# Reading an antibody interface, swap by swap

The target is a ribosomal subunit interface protein from Candidatus Harrisonbacteria, possibly just one domain of it: MKINIKTKNFDLTPIIKEYVEEKIGSLSKLVEKYGDVIVDVEASKPSMHHNKGDKVFYAEANLDLPNKLLRAENSDFDIYVAINGVKDKLRQEILKYKDQQSDH

The starting binder is an antibody Fv: VH: QVQLVQSGAEVRKPGASVKVSCKASGDGFSFHRVSWVRQAPGQGLEWMGGIIAIFDIINYAQAFQGRVTITANESTSTAYMELSSLRSEDTAIYYCARTYGEILGLVYWGAGTLVTVSS VL: DIQMTQSPSTLSASIGDRVTITCRASEGIDSRLAWYQQKPGKAPKLLIYKASSLQSGAPSRFSGSGSGTDFTLTISSLQPDDFATYYCQQSKTRLWTFGGGTKLEIK

A model of the two together, with the target as the first chain:
């Protein structure tokens, strides 16, 4: 699995990069039979002045699988929760994709 | 390993202000939410507010809005809580506490700072 | 702010008992609930996060359940070390709130 990471409205620091690689990379075993797949991850802080209850951080991942692009997105006031939620949703999309193939 | 070291006990008169510090060791200070939680003698826990330092994202509990100021210095990994217009009811132990990763809970706690407000 | 109501406020139980403490949110908080243990003179300690996930280092006799507005903390077999006050806390929004606490007294 090759993980490409970009950020908007903040710098990609080593601590955030390592966290993305850990969480998204945890999915690699689920897709190992499809070869060296590519996942594009974006994390962003929207340009907003809202700090009451509003979700500040946005994350998304696009996983390129045979004949389908799987997408997950998540927002939260905590950047770690935003990223981890993308991992959880992408895991569910992967499991759904594998079931729809009916032939493993 | 994260440790949160708080400043020492404070005594203040009503109407004054107090500023408590919380110095974090270990990685991740700037990207984790640091919260301030107080506990009056014999009472429960009261969340006062929190800060994510790198983004300057600060939130205050409504009960403290206008009296509390939370700040951070990233270069020293230190958070601050300042409470103004002190009353005797503000006598409490003031804790700093921090998250870890995606865990939406206060994983690391300081030992607390006793603030006594008396004439 | 989301209000958190704990019950009971005080609970007496014997060693070996199954103990249940409840927490109710004033509105839906999904599973964004934490449980803390606090012993006299010490800072609180996180036991449960995300309603049911056991924090590293917490004893396996603690478990959490619930979603939405109604949550429980369960101690499967009460031990002497479990004498403490327990707090729930919601993290649905950026304005966090604690419950009023449940003092657990060992008979």

Binder residues carry the prefix H: (heavy chain) or L: (light chain), and unprefixed residues belong to the target. Numbering is sequential along each chain. All structures and binding effects here are computed, not measured.

The site spans two helical stretches of the target, one bearing I15, I16, Y19 and K23, the other I79, Y80, V81 and N84. Strands contribute F57 and D76, and loops add F10, T13, K45, F77 and D78. Each step is compared with the working design, the best so far, which begins as the starting Fv.

## Step 1: H:F55→L

H:F55, in CDR-H2, rests against the target's F10, K45 and F57. In silico, leucine here should lower affinity, so the swap is dropped. The variant cannot be placed reliably on the target. Leucine is still hydrophobic, but probably lacks the broad, flat face that suits these aromatic neighbours.

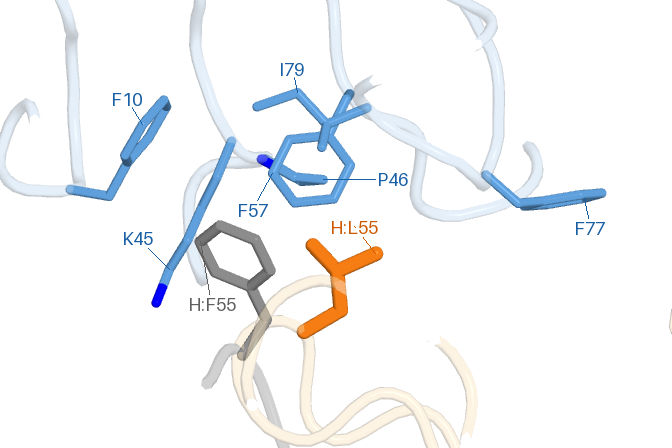
H:F55→L near the target's F10, K45 and F57, with the old side chain gray, the new one orange and target residues blue. Each close-up shows one of several predicted models, with close polar atoms joined by dashes; the text counts only contacts that most of the models share.

## Step 2: H:E102→T

H:E102, in CDR-H3, hydrogen-bonds to Y19, forms a salt bridge with K23 and lies against Y80, V81 and N84. With threonine, much predicted affinity is lost, and glutamate stays. No dependable bound structure emerges. A short, branched, neutral side chain is presumably a poor substitute for a carboxylate reaching toward polar partners.

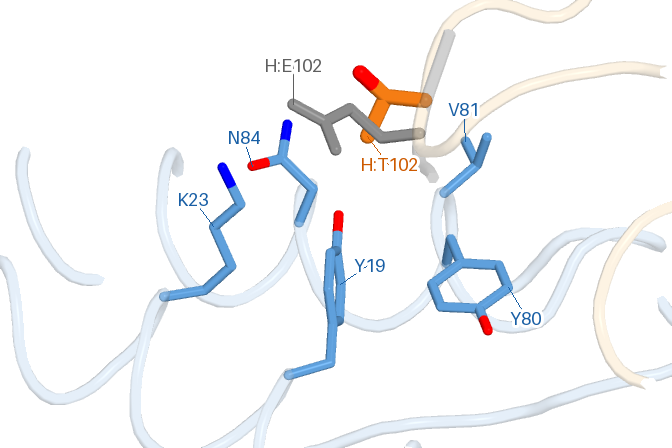
H:E102→T with the target's Y19, K23, Y80, V81 and N84.

## Step 3: L:R32→K

L:R32, in CDR-L1, forms a salt bridge with D76. The modelled interface after the swap to lysine is plausibly less stable, so arginine is retained. The variant's position on the target is uncertain. Both residues are positive, which suggests that arginine's longer reach or flat guanidinium group matters too.

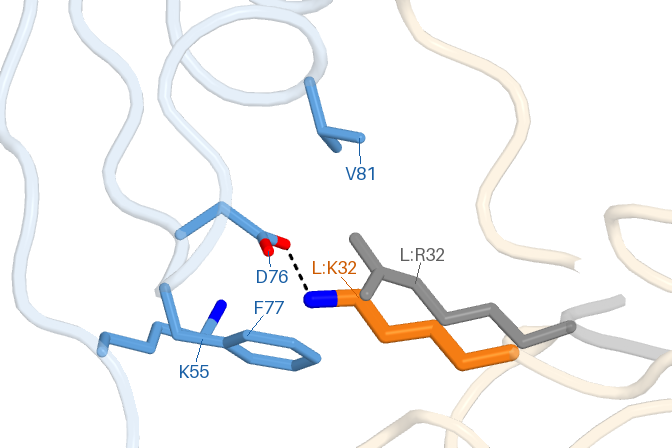
L:R32→K with the target's K55, D76, F77 and V81.

## Step 4: L:R94→P

L:R94, in CDR-L3, leans on F77. The predicted effect of proline on affinity is beneficial, and it joins the working design. Proline keeps the F77 contact and adds D54, while H:I57 now meets K45. Replacing a long, flexible, charged side chain with a compact one may let the loop sit more comfortably.

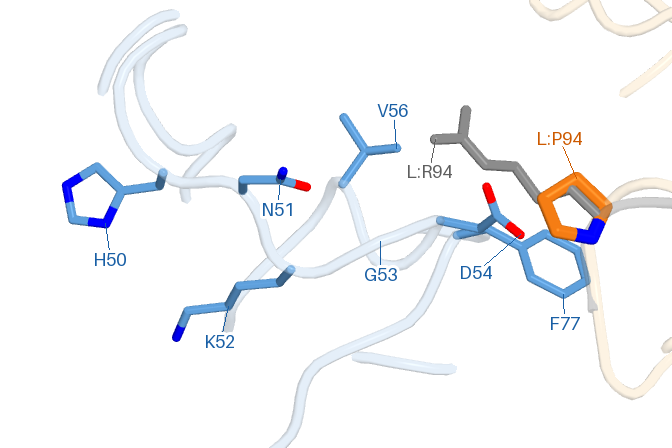
L:R94→P with the target's H50 to D54, V56 and F77.

## Step 5: H:G28→D

H:G28, in CDR-H1, only grazes I15. In this binder, aspartate is not expected to alter binding, and glycine stays. The new side chain does lie against I15, but a carboxylate probably gains little from a hydrocarbon neighbour.

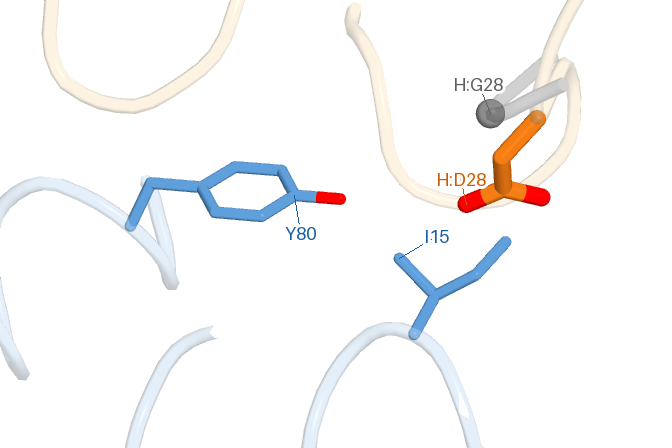
H:G28→D with the target's I15 and Y80.

## Step 6: H:T99→K

H:T99, at the base of CDR-H3, makes only slight contact with D78. In silico, lysine should raise affinity, and the swap is carried forward alongside L:P94. Lysine lies against D78 and forms a salt bridge with it. The likely benefit is a positive partner for an acidic group that threonine hardly reached.

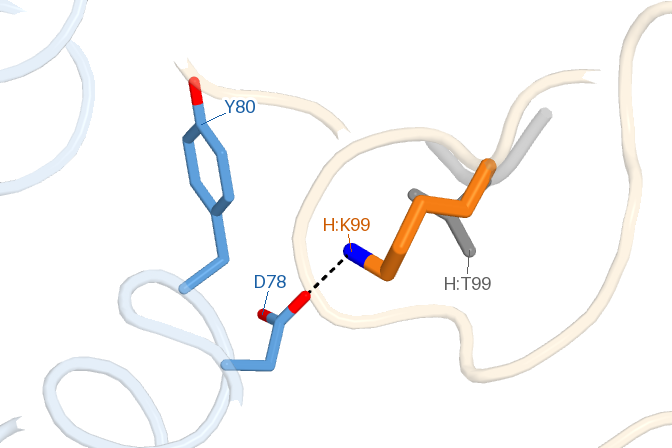
H:T99→K with the target's D78 and Y80.

## Step 7: H:E102→L/L:R32→K

These swaps replace the glutamate that engages Y19 and K23 and the arginine paired with D76. As a result, predicted affinity is lost, and neither is kept.

H:L102 touches only V81 and N84, while L:K32 does bridge to D76. Elsewhere, H:H32 gains a hydrogen bond to Y80 and H:I57 meets P46, but H:K99 fits less closely against D78 and L:P94 leaves D54. The lost polar bonds at H:102 may contribute, though the lysine swap was already unfavorable alone.

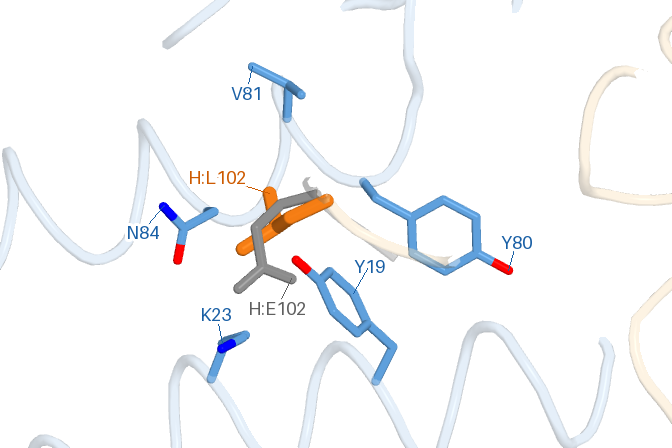
H:E102→L with the target's Y19, K23, Y80, V81 and N84.

## Step 8: L:P94→N

L:P94 touches D54 and F77. With asparagine, the modelled interface is plausibly as stable as before, so proline remains. Asparagine keeps F77 and gives up D54. The gain in step 4 may therefore owe more to removing arginine than to proline's ring or the D54 contact.

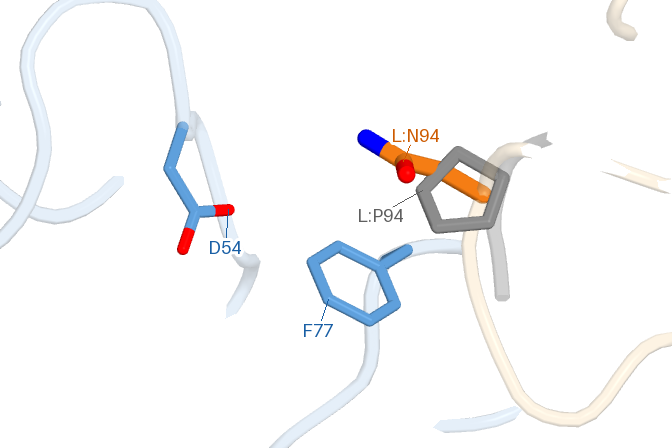
L:P94→N with the target's D54 and F77.

## Step 9: H:L104→F

H:L104, in CDR-H3, nestles among F77, D78 and V81. The predicted effect of phenylalanine on affinity is strongly detrimental, and leucine stays. The ring retains only V81, and H:E102 loses its contact with Y80. A bulky, rigid side chain probably fits this spot badly and disturbs the rest of the loop.

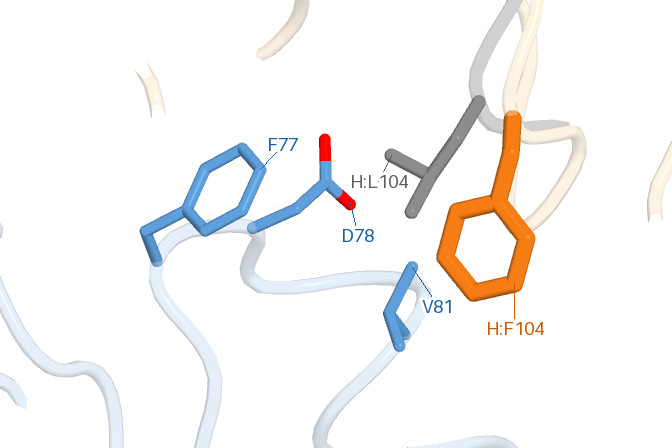
H:L104→F with the target's F77, D78 and V81.

## Step 10: L:R32→Y

Here tyrosine replaces the arginine that bridges to D76. In this binder, the swap is predicted to reduce binding sharply, and it is discarded. Tyrosine only brushes D76, and L:P94 loses D54. That the neutral ring costs more than lysine did suggests a need for positive charge.

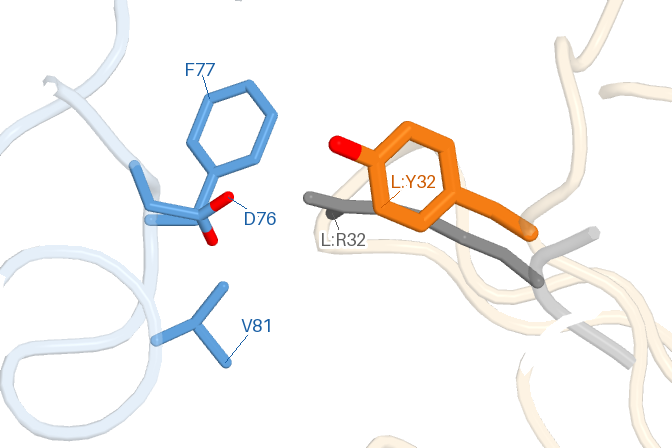
L:R32→Y with the target's D76, F77 and V81.

## Step 11: H:E102→L/L:R32→M

Leucine and methionine replace the binder's salt-bridge partners for K23 and D76, respectively. In silico, the pair should lower affinity greatly, so the working design is unchanged. The complex cannot be modelled with confidence. The drop exceeds that of step 7, where L:32 was lysine, again pointing to the value of a positive charge facing D76.

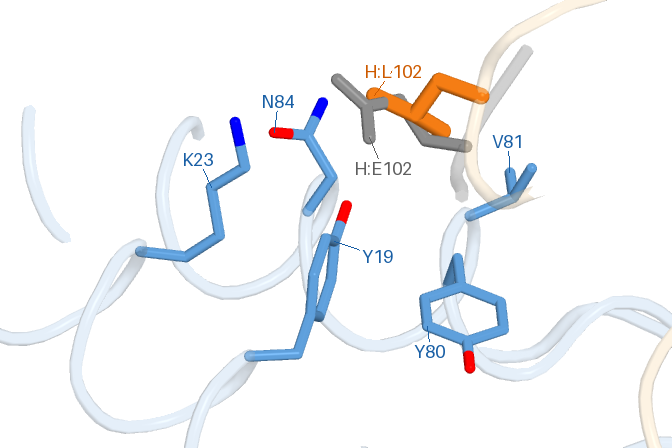
H:E102→L with the target's Y19, K23, Y80, V81 and N84.

## Step 12: H:D27→G/H:F31→Y

In CDR-H1, H:D27 skims I15, while H:F31 now sits against T13, I16 and Y80. With both swaps, predicted affinity is neither gained nor lost, and the pair is set aside.

Glycine makes no lasting contact. Tyrosine touches T13 and I15 but leaves I16 and Y80, and H:K99 lies less snugly against D78. This looks like an even exchange, although the swaps could be masking each other.

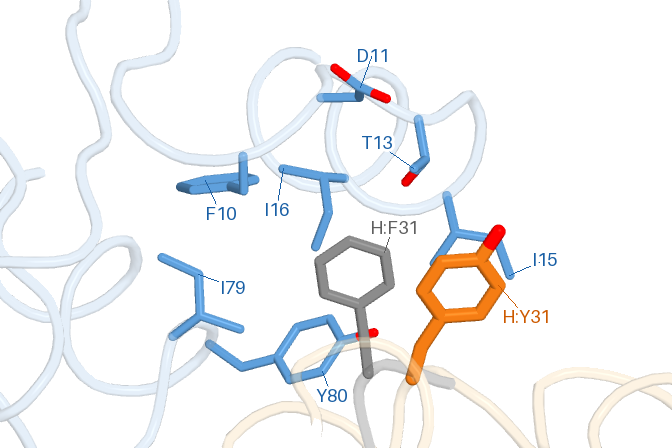
H:F31→Y with the target's F10, T13, I15, I16 and Y80.

## Step 13: L:S91→T

L:S91, in CDR-L3, has only a glancing contact with F77. The modelled interface with threonine is plausibly just as stable, and serine stays. Threonine is equally peripheral, although L:W96 now meets F77. An added methyl group at the margin probably changes too little to matter.

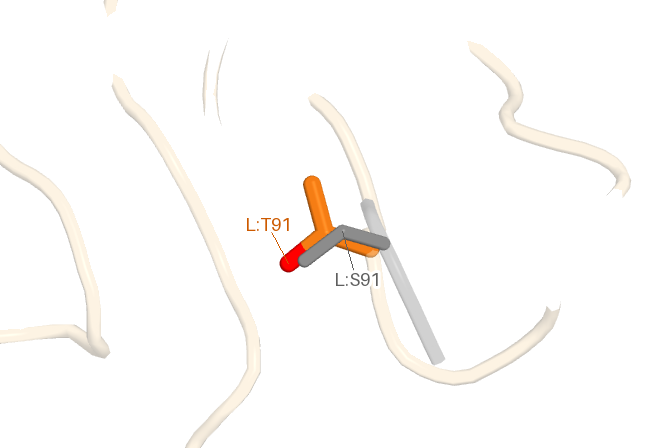
L:S91→T, with no target residue close enough to be drawn.

## Step 14: H:E102→L/H:L104→V

Both swaps fall in CDR-H3, where H:E102 bonds to Y19 and K23, and H:L104 contacts F77, D78 and V81. Their predicted effect on affinity is strongly detrimental, and neither is adopted.

H:L102 keeps only V81 and N84, and the shorter H:V104 hardly reaches D78 and V81. H:H32 gains a hydrogen bond to Y80, but H:K99 loosens against D78 and L:P94 loses D54. The loop seems to surrender both polar bonds and close fit, and the cost cannot be divided between the swaps.

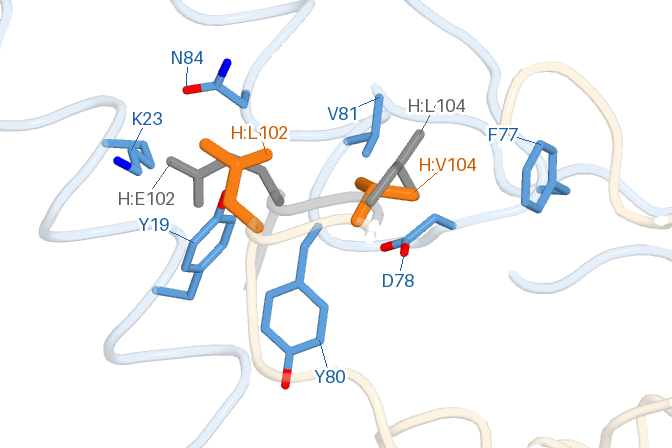
H:E102→L/H:L104→V with the target's Y19, K23, F77, D78, Y80, V81 and N84.

## Step 15: H:F31→Y/H:H32→Y

H:F31 touches T13, I16 and Y80, and its neighbour H:H32 touches Y80. In this binder, the paired tyrosines are predicted to boost binding, and both enter the working design.

H:Y31 lies against T13 and I15 and makes a backbone hydrogen bond with Y80, while H:Y32 spans I15 and Y80. H:F55 gains I79, and H:K99 loses some close contact with D78 but keeps its salt bridge. The rings probably cover this hydrophobic patch more fully. Step 12 hints that H:Y31 is not sufficient, but H:Y32 is never tested alone, so the credit belongs to the pair.

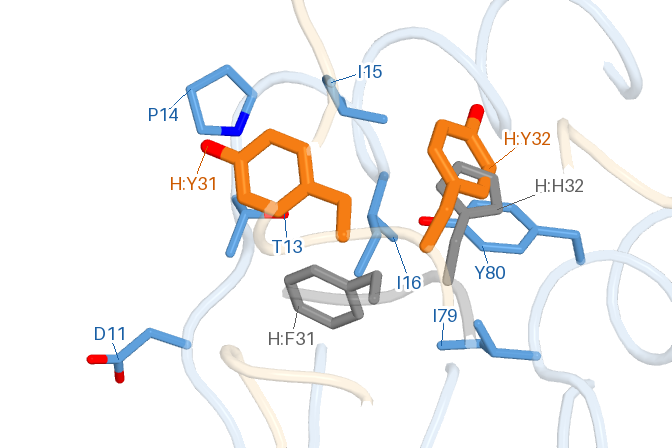
H:F31→Y/H:H32→Y with the target's T13, I15, I16, I79 and Y80.

## Step 16: H:G28→S/H:E102→D

H:G28 lies at the fringe of I15, while H:E102 bonds to Y19 and K23 and touches Y80, V81 and N84. In silico, these swaps should not alter affinity, and they are not carried forward.

Serine remains marginal. Aspartate loses Y19 and K23, but keeps Y80 and V81 and hydrogen-bonds to N84. Unless serine is compensating, a carboxylate at H:102 seems to matter more than its exact partners.

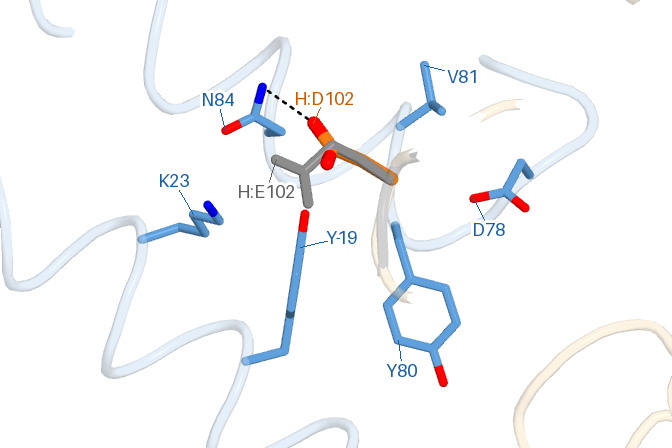
H:E102→D with the target's Y19, K23, Y80, V81 and N84.

## What this target wants

The best design carries H:F31→Y/H:H32→Y/H:T99→K/L:R94→P. It is predicted to bind far better than the start, with moderate confidence in the modelled interface.

Its sequence is: VH: QVQLVQSGAEVRKPGASVKVSCKASGDGFSYYRVSWVRQAPGQGLEWMGGIIAIFDIINYAQAFQGRVTITANESTSTAYMELSSLRSEDTAIYYCARKYGEILGLVYWGAGTLVTVSS VL: DIQMTQSPSTLSASIGDRVTITCRASEGIDSRLAWYQQKPGKAPKLLIYKASSLQSGAPSRFSGSGSGTDFTLTISSLQPDDFATYYCQQSKTPLWTFGGGTKLEIK

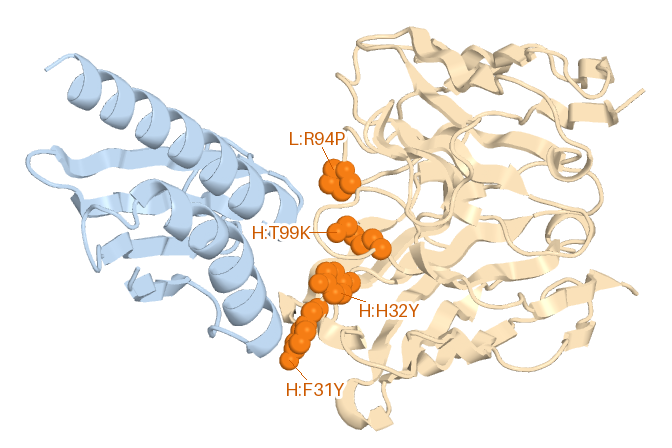
The final complex, with the target pale blue, the binder pale orange and side chains that differ from the start as orange spheres.

The predictions favor positive partners for the target's two aspartates: arginine at L:32 for D76 and lysine at H:99 for D78. At H:102 they favor an acidic side chain, with glutamate reaching Y19 and K23, and aspartate a possible alternative that bonds to N84.

For shape, they favor tyrosines at H:31 and H:32 over T13, I15 and Y80, phenylalanine at H:55 against F10, F57 and I79, and leucine at H:104 beside D78 and V81. Next to F77, L:94 does better with a compact residue, proline or asparagine, than with arginine.

They disfavor neutral residues at L:32 or H:102, and even lysine falls short at L:32. Leucine at H:55 and phenylalanine at H:104 are also best avoided, as is valine at H:104, though it is tested only in a pair. Small changes at the fringe, at H:28 or L:91, offer little predicted gain.